Interviewer: An arginine on a loop stands out at this site on the transcriptional regulatory protein UhpA, and we have a 63-residue minibinder to set against it.

The target sequence is: MTTIALIDDHLIVRSGFAQLLGLEADFQVVAEFGSAREALAGLPGRGVQVCICDISMPDMSGLELLSQLPKGMATIMLSVHDSPALVEQALNAGARGFLSKRCSPDELIAAVRTVAAGGCYLTPDIAMKLAAGRQDPLTRRERQVAEKLAQGDGGERDRR

The starting binder is: LTVEENRRGLMRTMRMTANILKEIAESGSDPKVEDRIEMAIIYFIIIPYLARKLVESIEAERQ

Here is the predicted structure of the unmutated complex.
Amino acid sequence: MTTIALIDDHLIVRSGFAQLLGLEADFQVVAEFGSAREALAGLPGRGVQVCICDISMPDMSGLELLSQLPKGMATIMLSVHDSPALVEQALNAGARGFLSKRCSPDELIAAVRTVAAGGCYLTPDIAMKLAAGRQDPLTRRERQVAEKLAQGDGGERDRR
Amino acid sequence: LTVEENRRGLMRTMRMTANILKEIAESGSDPKVEDRIEMAIIYFIIIPYLARKLVESIEAERQ
Repeated sequence: MTTIALIDDHLIVRSGFAQLLGLEADFQVVAEFGSAREALAGLPGRGVQVCICDISMPDMSGLELLSQLPKGMATIMLSVHDSPALVEQALNAGARGFLSKRCSPDELIAAVRTVAAGGCYLTPDIAMKLAAGRQDPLTRRERQVAEKLAQGDGGERDRR
Repeated sequence: LTVEENRRGLMRTMRMTANILKEIAESGSDPKVEDRIEMAIIYFIIIPYLARKLVESIEAERQ
């Protein structure tokens, strides 16, 4: 059983995702929050395994919230925007997945299973945009170094 | 989920979608209309999946 929390300030959108995820026998949506502040107050001690979090929230962006969430929880970011720079920011902040809010239901379900198992998930189109990363070569180089550091090499960030 | 639970879920989602579309149709160039359009797009992606799950639950009960 994979326990899931949803964080999105749009009640109707959040309800649609909760209903979608609730159709999977191995998933359980155990918490829903309408703001970053509510999520920070409500997540500690709940044992949530996967957090699905909207980036665009009025009180605090989902990226800012990500840095404050309990450790041991795998976070998937949702956004209507999926620029390579935004995706790199989310991964650098510790996100285990990034999806468009317009992703297929099967993609969302696959992402939850992947991050619950300790992996990282990007849709193929986002992964392809990052591989083509010449649109932002400085960010691409910094991203390659950050990925190496996330694998445990430890050196490059000290220069900042 | 049971057939009845899936049916209620699909019906609620369709009703919410209709309400969002009504709000869009009644609005001018209000910036909040863009949020409503995005909600509608997301719900249009979800509805076929809910319908598939309803059909699957009906077929499972027939076995």

How should we read what follows?

Designer: Every structure and every effect on binding here is inferred by computation, and none is measured. Each candidate is compared with the baseline, the best design so far. The starting binder has no reliably predicted position on the target.

Interviewer: What do Y43M and I45K, both in the binder's second helix, do?

Designer: Together they are predicted to strengthen binding, and this candidate becomes the baseline. The binder now takes a defined position, with Met43 against the target's Ile12 and Lys45 just grazing its Arg102, Cys103 and Pro105. Flexible methionine may fit beside Ile12 better than a broad tyrosine ring, but neither substitution can be credited alone.

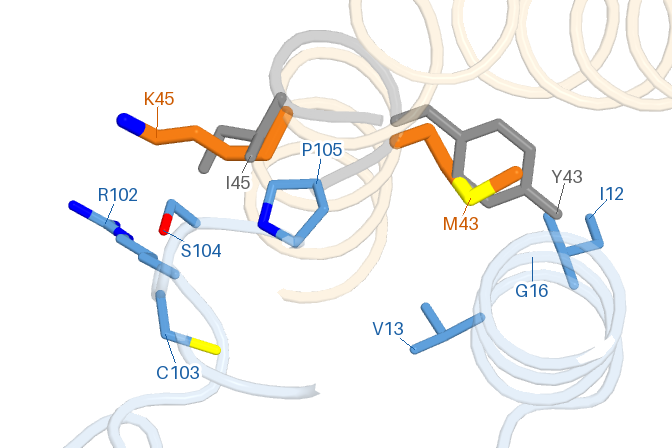
Y43M and I45K near target Ile12, Arg102, Cys103 and Pro105, with old side chains gray, new ones orange and target residues blue. These views use one predicted model apiece and draw its polar contacts as dashes; the discussion ignores those that don't recur across predictions.

Interviewer: How about E38W with I46S, on the same helix?

Designer: Predicted affinity falls sharply, so neither is kept. Glu38 lies against the target's Val80 and forms a salt bridge with its Arg102, while Ile46 covers target Gly16 and Phe17. With both replaced, the binder cannot be placed reliably. Tryptophan removes the charge and serine gives up hydrophobic bulk, and either could be responsible.

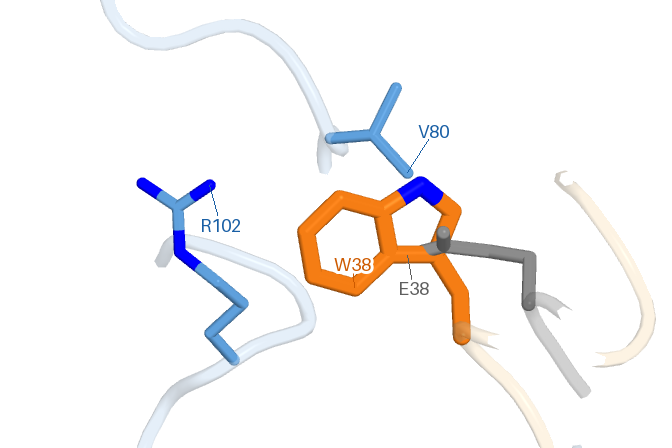
E38W beside target Val80 and Arg102.

Interviewer: And L50D, further along that helix?

Designer: It is predicted to weaken binding greatly, and leucine stays. Leu50 rests on Gln19 and Leu23 of a target helix, whereas the aspartate candidate has no dependable binding mode. A short, charged side chain is probably costly to bury against that partly greasy surface.

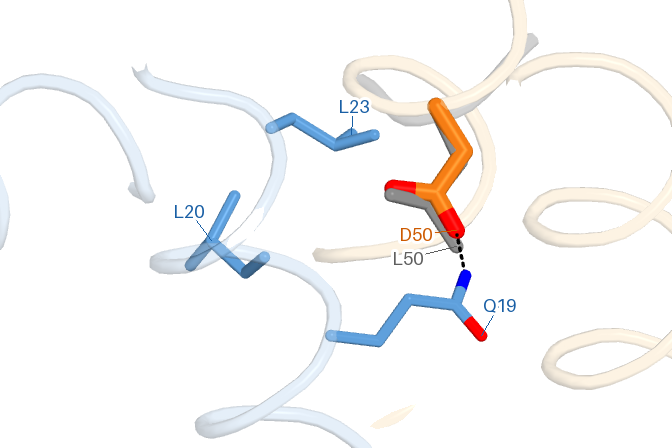
L50D with target Gln19, Leu20 and Leu23.

Interviewer: What happens with K45S?

Designer: Predicted affinity decreases, so the baseline keeps Lys45. Lysine brushes the target's Arg102, Cys103 and Pro105, but serine retains only a faint touch on Pro105. It may simply be too short to reach along this loop. A new hydrogen bond from binder Thr13 to target Gln19 does not make up the difference.

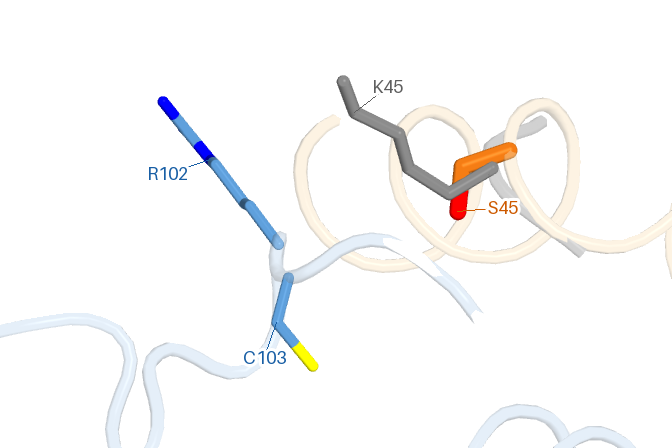
K45S next to target Arg102 and Cys103.

Interviewer: What about E38L?

Designer: This is predicted to weaken binding, and Glu38 remains. Leucine still meets the target's Val80 and lies against its Arg102, but cannot form the salt bridge. Nearby, binder Lys45 settles against that arginine as Ile41 loses hold of it. The likely lesson is that hydrophobic contact here does not replace a complementary charge.

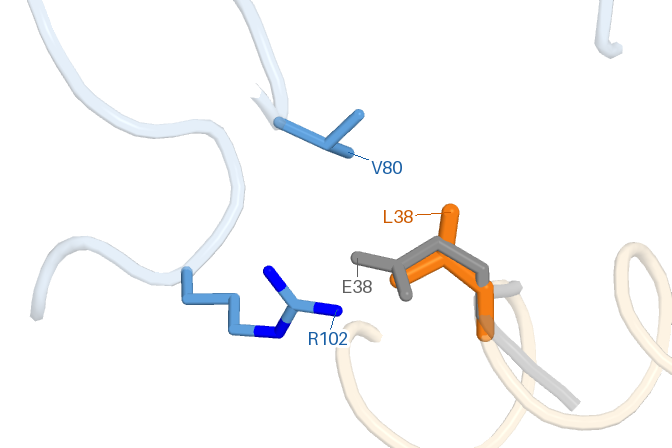
E38L alongside target Val80 and Arg102.

Interviewer: How does K45W fare?

Designer: Predicted affinity falls steeply, and the candidate is set aside. Where lysine skims the target's Arg102, Cys103 and Pro105, tryptophan leaves the whole placement uncertain. Its large, rigid ring may not fit beside the loop, so a light contact need not mean there is room to spare.

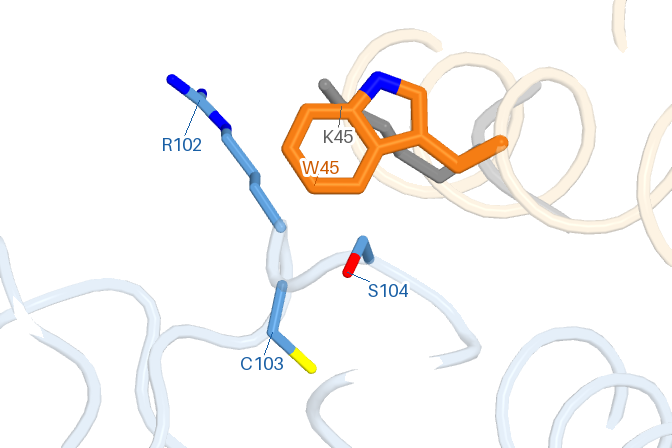
K45W by target Arg102, Cys103 and Ser104.

Interviewer: D30E sits in a binder loop. What is its effect?

Designer: It is predicted to weaken binding severely, so Asp30 stays. The aspartate has no persistent contact with the target, yet with glutamate the binder has no trustworthy position. The contacts do not explain this.

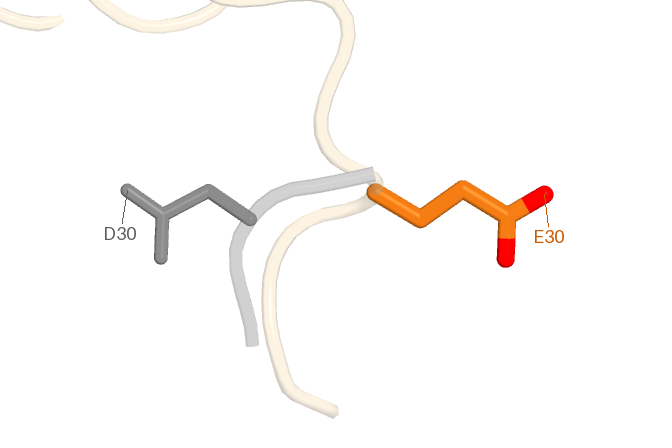
D30E laid onto the earlier design's pose, with no target residue close enough to draw.

Interviewer: What comes of pairing L1W with I42Y?

Designer: Predicted affinity decreases greatly, and both are dropped. Leu1, at the binder's tip, leans on target Leu23, and Ile42 in the second helix nestles among target Val13, Phe17 and Lys101. With the aromatic replacements, no convincing complex emerges. Crowding is plausible, though this pair cannot tell us at which position.

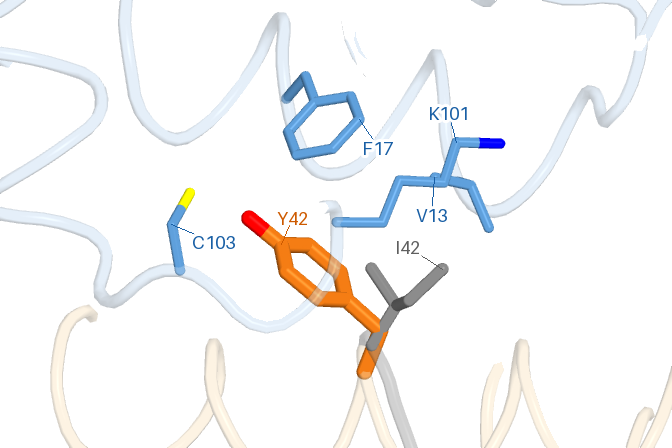
I42Y among target Val13, Phe17, Lys101 and Cys103.

Interviewer: And G9E, in the binder's first helix?

Designer: Predicted affinity falls a long way, so glycine is retained. Gly9 only just meets the target's Gln19, and with glutamate the binder's placement becomes unreliable. Having no side chain may let this helix approach the target closely, where a long, charged one would intrude.

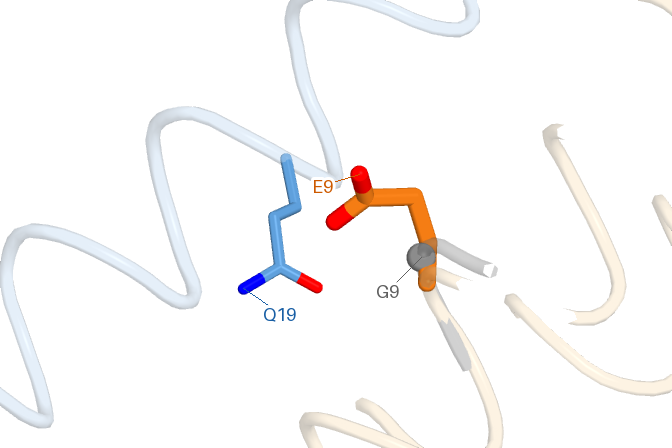
G9E near target Gln19.

Interviewer: Back on the second helix, what does M39Q do?

Designer: Predicted affinity rises, and Gln39 joins the baseline. Like methionine, it sits against the target's His10 and Val13, and binder Asp35 now also contacts His10. Glutamine offers similar reach with a polar end, which may better suit the surroundings of a histidine.

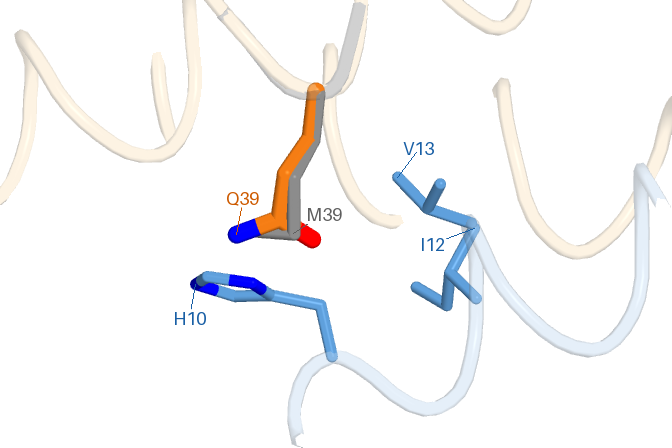
M39Q with target His10, Ile12 and Val13.

Interviewer: What if I42Y is made alone on this baseline?

Designer: It is predicted to weaken binding drastically, and Ile42 stays. The isoleucine's fit against target Val13, Phe17 and Lys101 gives way to an uncertain complex. Tyrosine is therefore damaging even without L1W, probably because this recess cannot take a larger ring with a polar tip.

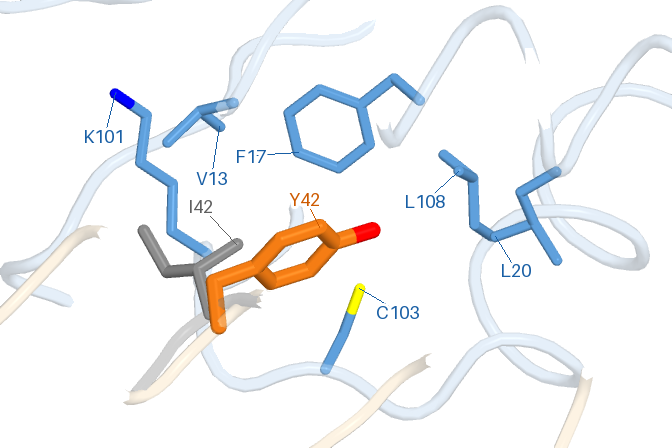
I42Y amid target Val13, Phe17, Leu20 and Lys101.

Interviewer: How does L1M compare?

Designer: Predicted affinity increases, and Met1 is carried forward. It keeps leucine's contact with target Leu23, while binder Ile46 and Leu50 both gain contact with target Leu20. The unbranched side chain may let the binder settle more snugly along that helix, an indirect effect.

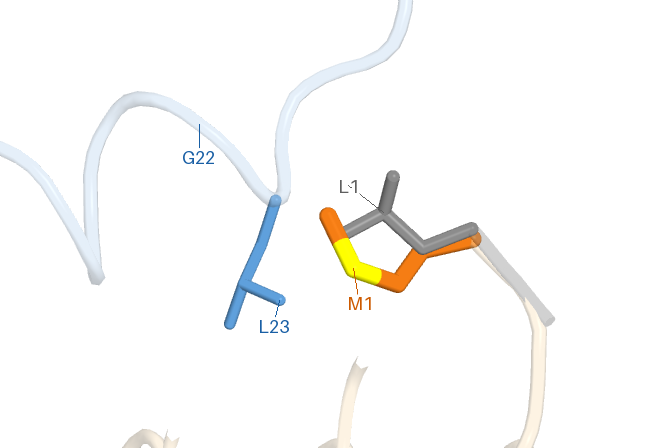
L1M beside target Gly22 and Leu23.

Interviewer: What about I41L and I46L together, in the second helix?

Designer: They are predicted to weaken binding substantially, so both isoleucines remain. Ile41 rests against target Arg102, but Leu41 makes no lasting contact. Leu46 still covers target Gly16, Phe17 and Leu20, although binder Leu50 loses Leu20. These side chains have the same size, so branching seems to matter, but the blame cannot be divided between them.

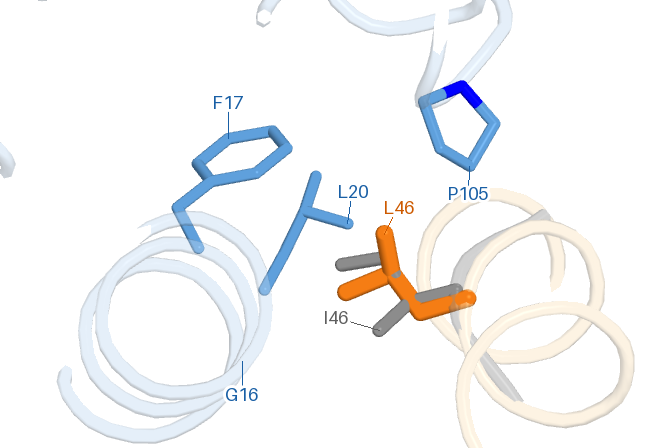
I46L with target Gly16, Phe17, Leu20 and Pro105.

Interviewer: And N6Q, in the first helix, combined with K45I?

Designer: The pair is predicted to strengthen binding, and both enter the baseline. Asn6 hardly reaches target Leu23, whereas the longer Gln6 lies against it. Ile45, the starting residue restored, contacts target Arg102 just as Lys45 does by this stage. Binder Tyr49 loses a hydrogen bond to target Glu24 and contact with target Ile109. Better reach at position 6, or removal of a positive charge beside the arginine, may outweigh those losses, but neither effect is isolated.

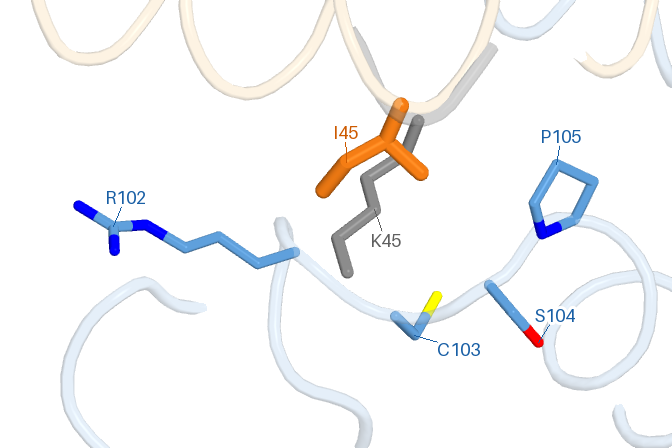
K45I along target Arg102, Cys103, Ser104 and Pro105.

Interviewer: What follows from T13L with Q39M?

Designer: Predicted affinity falls, leaving the baseline unchanged. In the first helix, Leu13 trades threonine's slight touch on target Gln19 for contact with Ser15 and Gly16. Met39, however, gives up glutamine's hold on target His10, Ile12 and Val13. Elsewhere, binder Met16 loses target Ser15, and binder Asp35 loses His10. The binder's Ile37 takes over target Val80 from Glu38, which now contacts target His10 and lies near the like-charged target Asp8. The result agrees with the earlier preference for Gln39, though Leu13 may contribute.

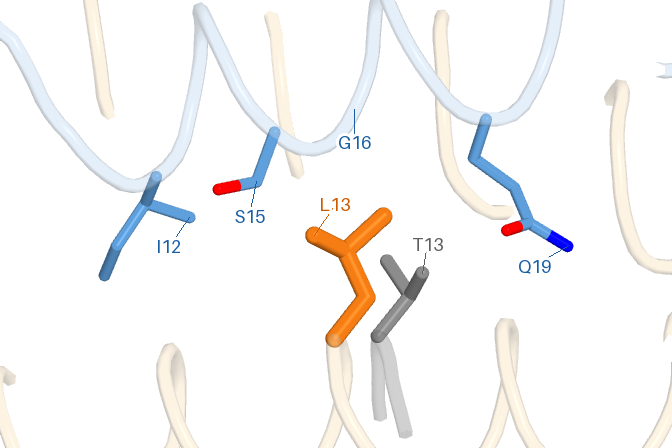
T13L near target Ile12, Ser15, Gly16 and Gln19.

Interviewer: What does K32N, in the second helix, change?

Designer: Predicted affinity is essentially unchanged, and the baseline keeps Lys32. Neither lysine nor asparagine engages the target consistently, which fits a position outside the interface.

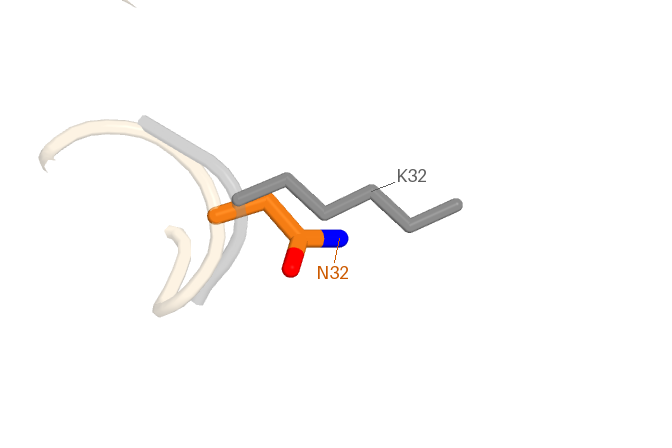
K32N, with no target residue near enough to be drawn.

Interviewer: Which design comes out best overall?

Designer: The one carrying L1M, N6Q, M39Q and Y43M, with position 45 back at isoleucine. Its predicted affinity is far above that of the start, and its interface is modelled with confidence.

Its sequence is: MTVEEQRRGLMRTMRMTANILKEIAESGSDPKVEDRIEQAIIMFIIIPYLARKLVESIEAERQ

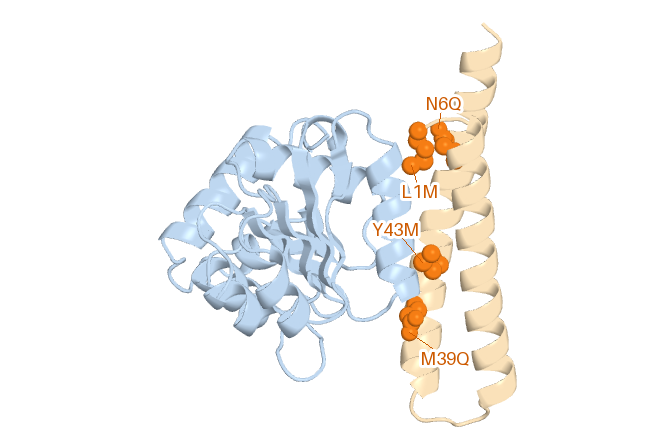
The whole final complex, with the target pale blue, the binder pale orange and side chains that differ from the start as orange spheres.

Interviewer: So what does this target want from a binder?

Designer: The predictions favor a helix that lays aliphatic side chains along the target helix running through Ile12 and Leu23. Binder Ile42 meets target Val13 and Lys101, Met43 meets Ile12, Ile46 covers Gly16, Phe17 and Leu20, and Leu50 rests on Gln19 and Leu20. The binder's Met1, Gln6, Tyr49 and Lys53 gather around target Leu23.

At the target's loops, the predictions favor polar partners too. Arg102 takes a salt bridge from binder Glu38, with Ile41 and Ile45 alongside. Target His10 suits a glutamine at binder position 39 and forms a hydrogen bond with binder Asp35.

On the binder, they argue against tyrosine at 42, very small or very bulky residues at 45, acidic residues at 9 or 50, and loss of the negative charge at 38. Even conservative substitutions deserve caution, since D30E and the paired leucines at 41 and 46 are both predicted to weaken binding greatly.